# Shaping a nanobody against a MYG1 family protein

A helix glutamate sits beside a patch of leucine, isoleucine and phenylalanine on the target, a MYG1 family protein from Bacillota. All structures and effects on binding described here are computed predictions, not measurements.

Target sequence: MSMQVPKNGFTHGGKFHADDVFSTALLRILRPDFTVTRGFSVPENFDGIVYDIGNGPFDHHAADRAERPNGIPYAAFGLLWKEFGAQLVGENQARLLDENFVQPLDLNDNTGESCLLADAIGGFNPLWDQPQDPDACFARAVDFAQVILENNIEA

Starting nanobody: QVQLVEYGGGSVQAGGYLRLSCVASGSISSFFMVGWYRQAPGKERELVASIVGRDFLNYADSVKGRFTISRDNAKNTVYLQMNSLKPEDTAVYYCAAKYVGRGSGLYWGQGTQVTVSS

Predicted starting complex, target first:
């Protein structure tokens, strides 16, 4: 059974983090014409994939937050990697990338545990004292994250 | 240097079928993404179908159930089987491929015309 990635996605607006940025990068890798809309509530009957918001299968803010057997909680990125990773890289590589790349990002997002990569992504957010387009900042962060994720997939 | 060459375009009546081939001069298994795009006159180039990574497939909504993408790594060839063709499928079809990494790097074929008459 393989879930398809629809062309359109929806995730939260406002300040972005590595979780929603790498989630978007993964979806864009999986579907090259993927586009994302950011907002504060999911439109009724949204025709696409919703992640990191809305209490669906790719949101980790619900009371029953899933965890890996080693206790590391999933964030949206980890849930998407769990769903799609093996189709992209095979079972063994998907497991290794979850352990070495995805879990540190998921842990940071759920707990605040230090993660330099997450800090780097956070640095793309608009500066508090300057007018910046948040969606343009998000797009630049996704471009950066996609390069990193693609390089880790190759390795 | 990678070259992609499309074959199999032509004219067909609505309801018919065509099979496009894209032959690569290098190993097709080295590409992270291979796929087919199309461009009708006056429209933007759009993704029709792709294979990403090992086995992740994409199809445009307008072609789902009618078109099938596949590849044969031994022949360095990507295929697009197009069934139940409609006049709106008329376009130049382009083979495309991308290596993993780097943000740019799509390699394009020269394109092959598909014309579907009613």
């Amino acid at each position: 059974m393989s879930m398809q990635v629809p062309k359109n996605g929806f995730t939260h607006g406002g300040k972005f983090h590595a979780d929603d940025v790498f989630s978007t990068a993964l979806l864009r890798i999986l579907r090259p014409d993927f586009t994302v809309t950011r907002g504060f509530s999911v439109p009724e009957n949204f025709d696409g994939i919703v992640y990191d918001i809305g209490n669906g299968p790719f949101d980790h803010h619900a009371a029953d937050r899933a965890e890996r057997p080693n206790g590391i909680p999933y964030a949206a990125f980890g849930l998407l990697w769990k769903e799609f990773g093996a189709q992209l890289v095979g079972e063994n590589q998907a497991r290794l990338l979850d352990e070495n790349f995805v879990q540190p990002l998921d842990l940071n997002d759920n707990t605040g545990e230090s993660c330099l990569l997450a800090d780097a992504i956070g640095g793309f957010n608009p500066l508090w004292d300057q007018p910046q387009d948040p969606d343009a900042c998000f797009a630049r962060a996704v471009d950066f994250a996609q390069v990193i994720l693609e390089n880790n997939i190759e390795a | 240097q990678v070259q992609l060459v499309e074959y199999g375009g032509g004219s067909v009546q609505a309801g018919g079928y065509l099979r496009l081939s894209c032959v690569a001069s290098g190993s097709i298994s080295s590409f992270f993404m291979v796929g087919w795009y199309r461009q009708a006159p006056g429209k933007e180039r759009e993704l029709v179908a792709s294979i990403v990574g090992r086995d992740f497939l994409n199809y445009a909504d307008s072609v789902k159930g009618r078109f099938t993408i596949s590849r044969d790594n031994a022949k360095n060839t990507v295929y697009l089987q197009m069934n139940s063709l409609k006049p709106e499928d008329t376009a130049v079809y382009y083979c495309a491929a991308k290596y993993v990494g780097r943000g740019s790097g799509l390699y394009w074929g020269q394109g092959t015309q598909v014309t579907v008459s009613s």

Numbering is sequential along each chain and follows no antibody scheme. In the starting model, the binder's CDR1 and CDR2 loops cover the patch around target I29, L30, F84 and L88, while CDR3 meets the glutamate, E150. Each design is made from the running best, initially this nanobody, and compared with it.

## 1. F56M

Binder F56, in CDR2, rests against target Q4, V5, L30, F84 and Q87. Is F56M harmful or helpful to the complex?

Harmful, the prediction says, so F56 stays. The design has no reliable pose, but flexible, unbranched methionine may fill this patch less well than a stiffer side chain.

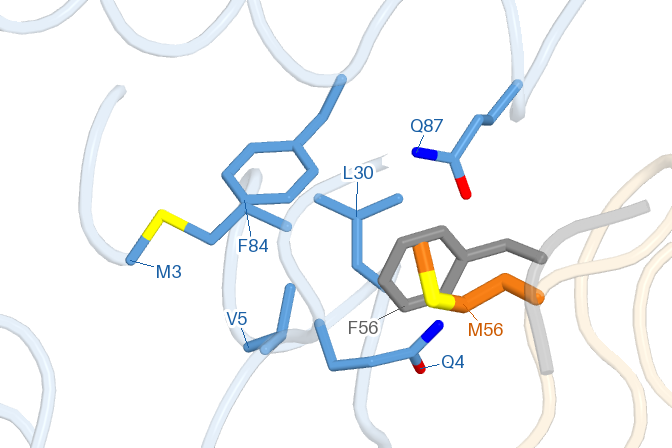
F56M beside target V5, L30, F84 and Q87, with the old side chain gray, the new one orange and target residues blue. Dashes in these pictures mark polar contacts in a single prediction; a bond that most other predictions lack is treated as absent in the text.

## 2. F56Y/L57H

Next to binder F56 and its hydrophobic patch, L57 only grazes target Q4. How does F56Y/L57H fare against the running best?

It is predicted to fare about equally and is not kept. Y56 retains the ring's contacts and hydrogen-bonds to the target V5 backbone. H57 still grazes target Q4, which gains a hydrogen bond with the binder's Y59 backbone. The added bonds may merely repay the cost of displacing water.

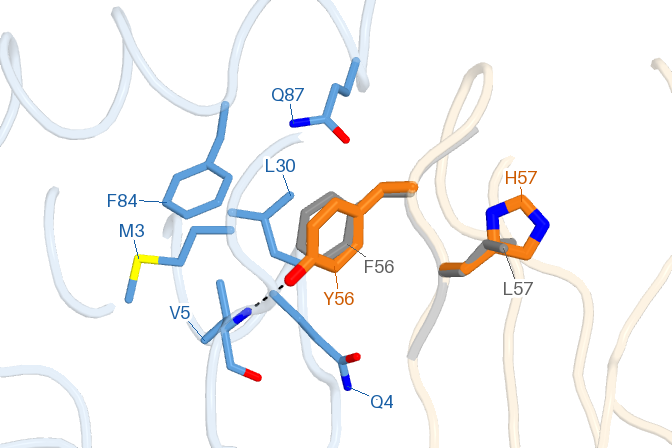
F56Y/L57H with target Q4, V5, L30, F84 and Q87.

## 3. F56I/Y59A

In CDR2, F56 covers target L30 and F84, and the Y59 backbone hydrogen-bonds to target R31. Should F56I/Y59A be avoided?

Yes, predicted binding drops, and the starting design stands. No trustworthy pose emerges. Isoleucine may cover less of the patch, or alanine may support the loop less well, but the effects cannot be separated.

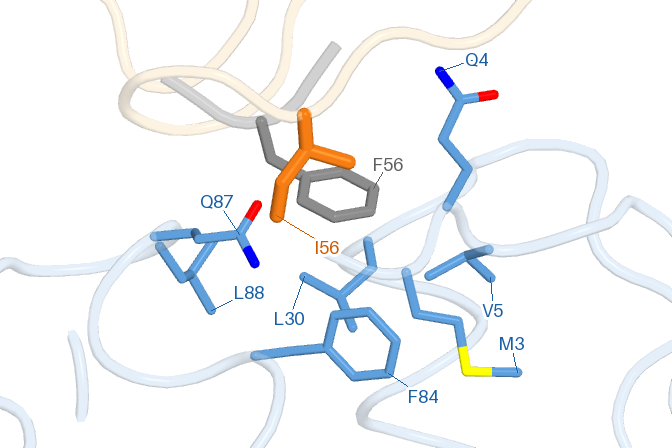
F56I with target V5, L30, F84, Q87 and L88.

## 4. F32W/F56R

Binder F32, in CDR1, leans on target I29 and L88, and F56 on the patch around L30. Is it true that F32W/F56R would impair recognition?

True, predicted recognition is severely impaired, and both replacements are dropped. The binder cannot be placed with confidence. Arginine may bring charge into greasy surroundings, and tryptophan may be too bulky.

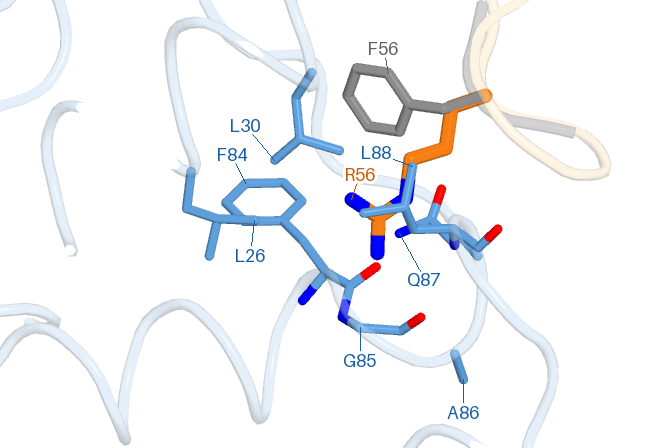
F56R laid onto the earlier design's pose, near target L26, L30, F84 and L88.

## 5. N58T

Binder N58, in CDR2, hydrogen-bonds to the target L30 backbone and lies against R31. Could N58T cost the binder some of its grip?

No, the predicted grip tightens, making this the running best. T58 makes the same contacts, so these alone do not explain the gain. Perhaps the less flexible threonine holds its hydroxyl ready for the bond.

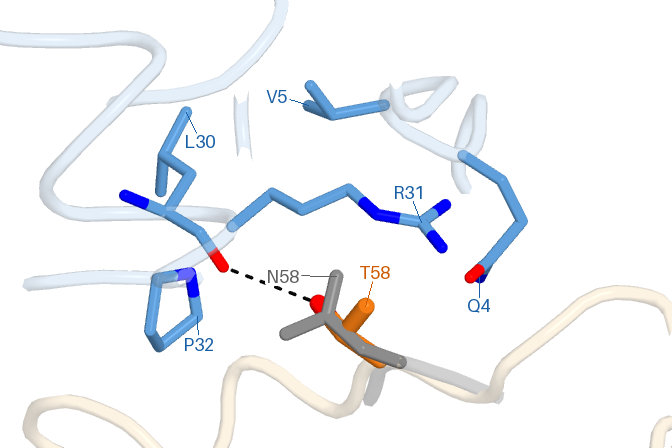
N58T with target L30, R31 and P32.

## 6. F32L/T58D

In the running best, binder F32 now meets target I29, E150 and I153, while T58 bonds to the L30 backbone. Does F32L/T58D help or harm the complex?

It greatly harms the modelled complex and is discarded. No dependable pose shows why. A plausible cause is that charged aspartate cannot donate a hydrogen bond to a backbone carbonyl, although leucine may contribute.

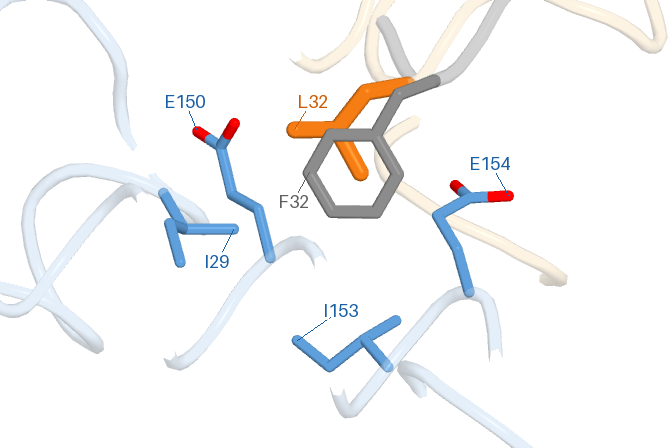
F32L with target I29, E150, I153 and E154.

## 7. F32Y/T58I

Binder F32 lies against target I29, E150 and I153, and T58 engages L30 and R31. How does F32Y/T58I compare with the running best?

It fares far worse in the prediction, so F32 and T58 remain. Its pose is uncertain. Isoleucine keeps threonine's branching but lacks the hydroxyl, which may matter, or tyrosine's added hydroxyl may fit poorly.

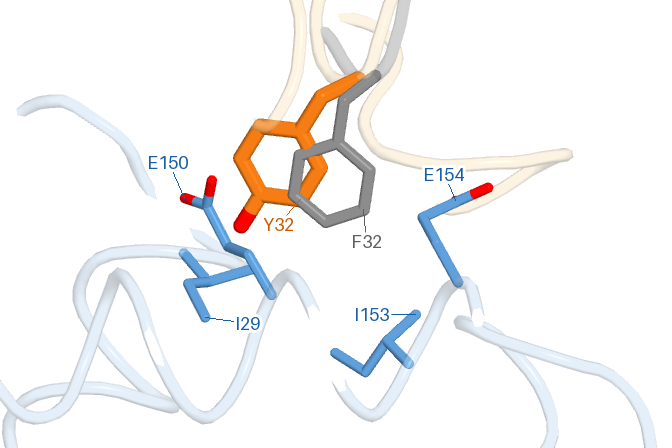
F32Y laid onto the earlier design's pose, near target I29, E150 and I153.

## 8. F56I

With T58 in place, binder F56 contacts target V5, L30, F84 and Q87. Should F56I be avoided?

Not necessarily; it is predicted to be neutral, though it is not adopted. I56 contacts target L30, Q87 and L88. Binder R54 loses its backbone bond to target L88, but binder V52 reaches P32, and the backbones of binder R102 and G103 bond to E150. These shifts may offset one another. A ring appears dispensable here, so the loss in design 3 may reflect Y59A or the absence of T58.

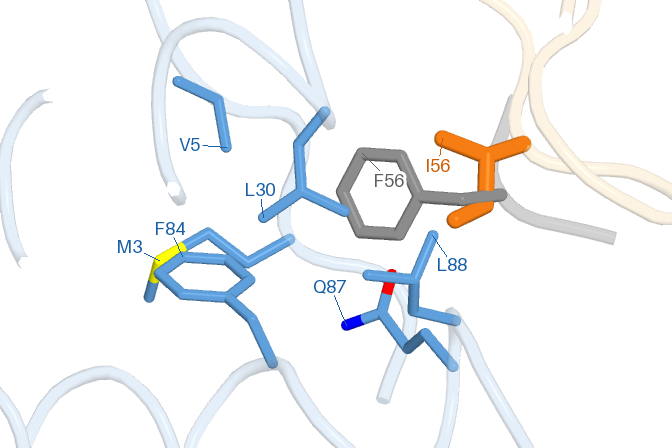
F56I with target V5, L30, F84, Q87 and L88.

## 9. V52A/T58L

In CDR2, V52 nestles against target I29 and L88, and T58 bonds to the target L30 backbone. Is it true that V52A/T58L would impair recognition?

True, recognition is expected to suffer, and the running best holds. A52 scarcely reaches I29 and L88, while L58 rests on target R31 without the hydrogen bond. Either loss could account for the decline.

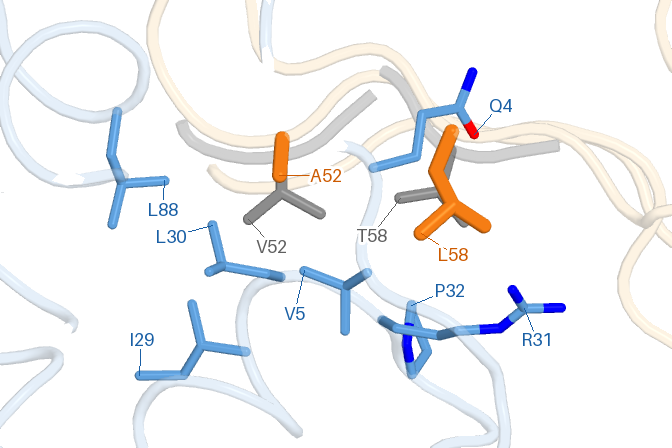
V52A/T58L with target I29, L30, R31 and L88.

## 10. D55P/G103S

Binder D55, in CDR2, only brushes target Q87, as G103, in CDR3, does target V147. Could D55P/G103S loosen the binder's grip?

No, the predicted grip stays about as before, and neither replacement is kept. P55 and S103 make the same faint contacts, probably too marginal to matter much.

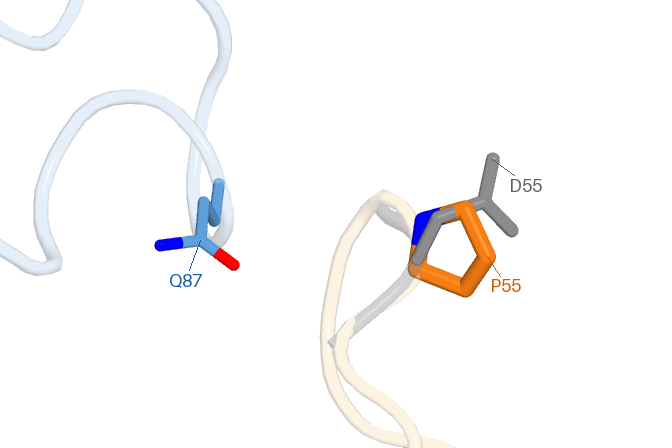
D55P beside target Q87.

## 11. V52L

Binder V52 sits against the hydrophobic target residues I29 and L88. Is V52L harmful or helpful to the complex?

Very harmful, by prediction, so valine stays. No convincing pose is found. Leucine is also hydrophobic but longer and differently branched, which suggests a space with little room to spare.

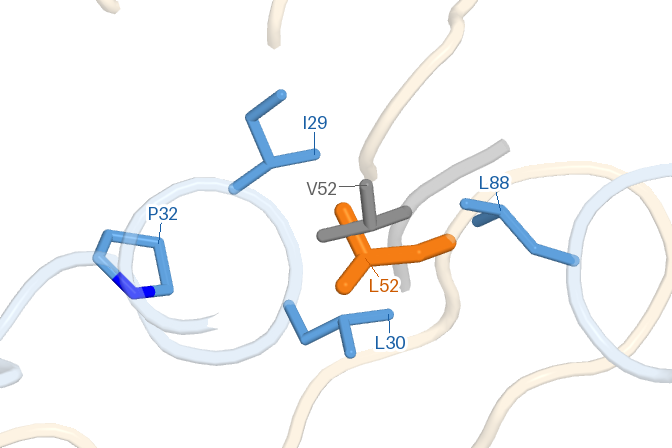
V52L with target I29, L30, P32 and L88.

## 12. F32L/G103L

Binder F32 touches target I29, E150 and I153, and G103 skims V147. How does F32L/G103L fare against the running best?

About equally in the model, and it is not carried forward. L32 keeps only the E150 contact, and L103 has no lasting partner. Leucine seems tolerable at 32, making T58D the likelier cause of the loss in design 6.

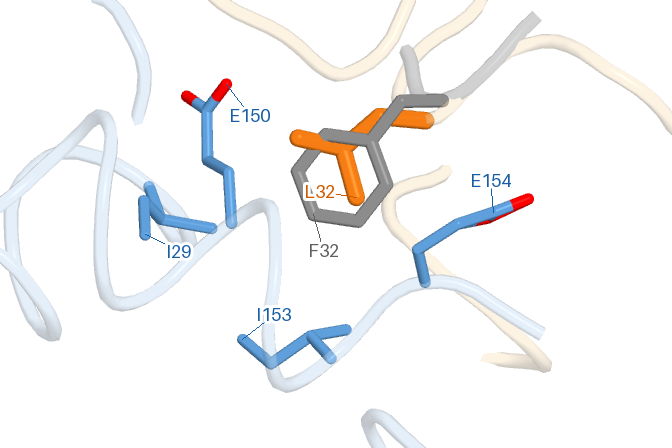
F32L with target I29, E150, I153 and E154.

## 13. K98R/V100A

In CDR3, K98 forms a salt bridge with target E150, and V100 lies against E150 and E154. Should K98R/V100A be avoided?

No, it boosts predicted binding and becomes the running best. R98 keeps the salt bridge, and A100 touches only E154. Arginine may pair better with the carboxylate, or alanine may crowd the glutamates less; neither replacement is tried alone.

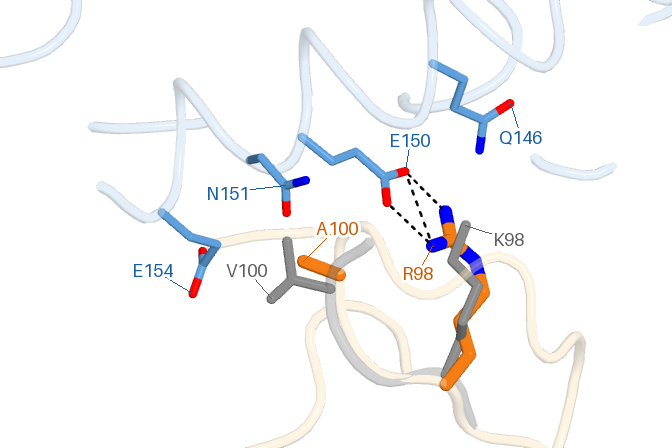
K98R/V100A with target Q146, E150, N151 and E154.

## 14. F56L/R98I

Binder F56 covers target V5, L30, F84 and Q87, while R98 pairs with E150. Is it true that F56L/R98I would impair recognition?

True, computed recognition falls sharply, and the pair is rejected. The pose is unresolved. Isoleucine cannot form a salt bridge, and position 56 tolerates an aliphatic residue in design 8, so R98I is the stronger suspect, though F56L may share the blame.

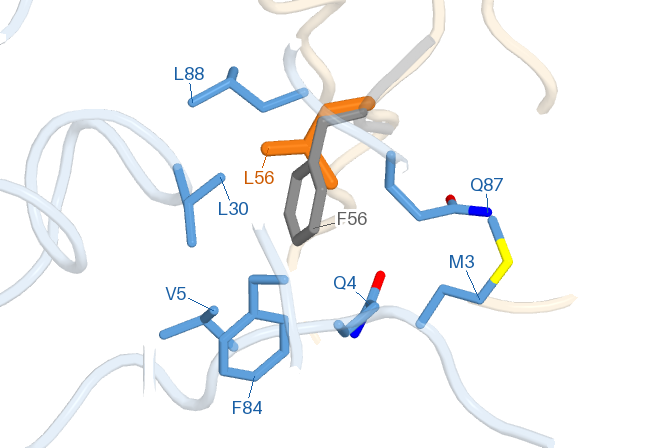
F56L laid onto the earlier design's pose, near target V5, L30, F84 and Q87.

## 15. R54K/R102S

Binder R54, in CDR2, bonds backbone to backbone with target L88 and touches V89 and G90. R102, in CDR3, has no stable contact. Could R54K/R102S cost the binder some grip?

No, the modelled grip tightens, giving a new running best. K54 keeps the L88 bond and V89 contact, S102 grazes target E150, and binder A100 now rests on E150 too. Shedding a bulky arginine may let CDR3 settle closer, but either replacement could be responsible.

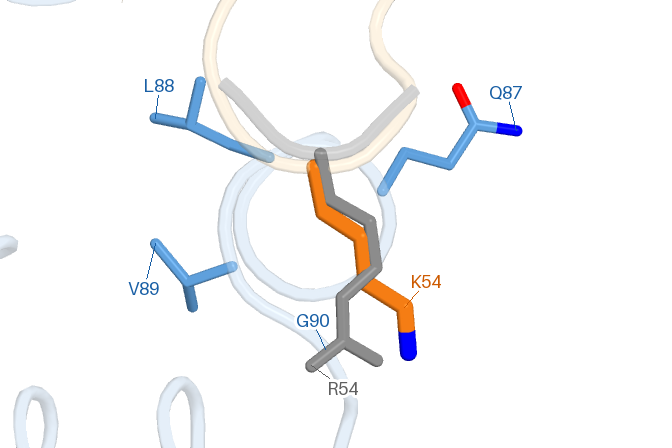
R54K with target Q87, L88, V89 and G90.

## 16. G103L/L106D

Neither G103 nor L106, both in CDR3, holds a steady contact with the target. Does G103L/L106D help or harm the complex?

It is predicted to do great harm and is dropped. L103 just brushes target V147 and D106 finds no lasting partner, so contacts do not explain the result. Since G103L is part of the neutral design 12, aspartate is the likelier cause, perhaps by unsettling the loop or adding negative charge near an acidic helix.

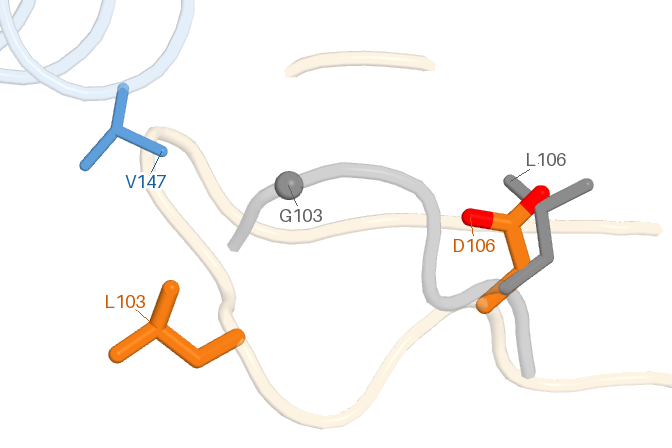
G103L/L106D near target V147, with the old binder laid onto the new pose.

## What this target wants from a binder

The overall best is design 15, carrying R54K/N58T/K98R/V100A/R102S. It is predicted to be far better than the start, with moderate confidence in its modelled interface.

Final nanobody: QVQLVEYGGGSVQAGGYLRLSCVASGSISSFFMVGWYRQAPGKERELVASIVGKDFLTYADSVKGRFTISRDNAKNTVYLQMNSLKPEDTAVYYCAARYAGSGSGLYWGQGTQVTVSS

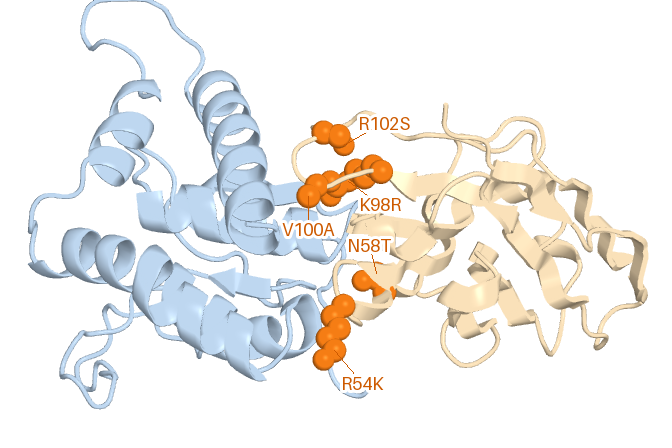
The whole final complex, with the target pale blue, the binder pale orange and side chains that differ from the start as orange spheres.

The predictions favor a CDR2 that fits the hydrophobic patch closely. That means valine at binder position 52 against target I29 and L88, and phenylalanine at 56 against L30 and F84, with tyrosine or isoleucine tolerated in some settings. Position 58 favors threonine, a small hydrogen-bond donor for the target L30 backbone. The backbone of binder residues 54 to 56 pairs with target Q87 and L88, while CDR1 supplies a hydrophobic side chain at 32, phenylalanine or possibly leucine.

Facing target E150 and E154, the predictions favor a positive side chain at binder position 98, small residues at 100 and 102, and a backbone hydrogen bond from G101. These side-chain preferences rest on paired replacements.

The predictions argue most directly against leucine at 52 and methionine at 56. Less certainly, they disfavor shrinking 52, placing arginine at 56, enlarging 32, removing the donor at 58 or the charge at 98, and putting aspartate at 106.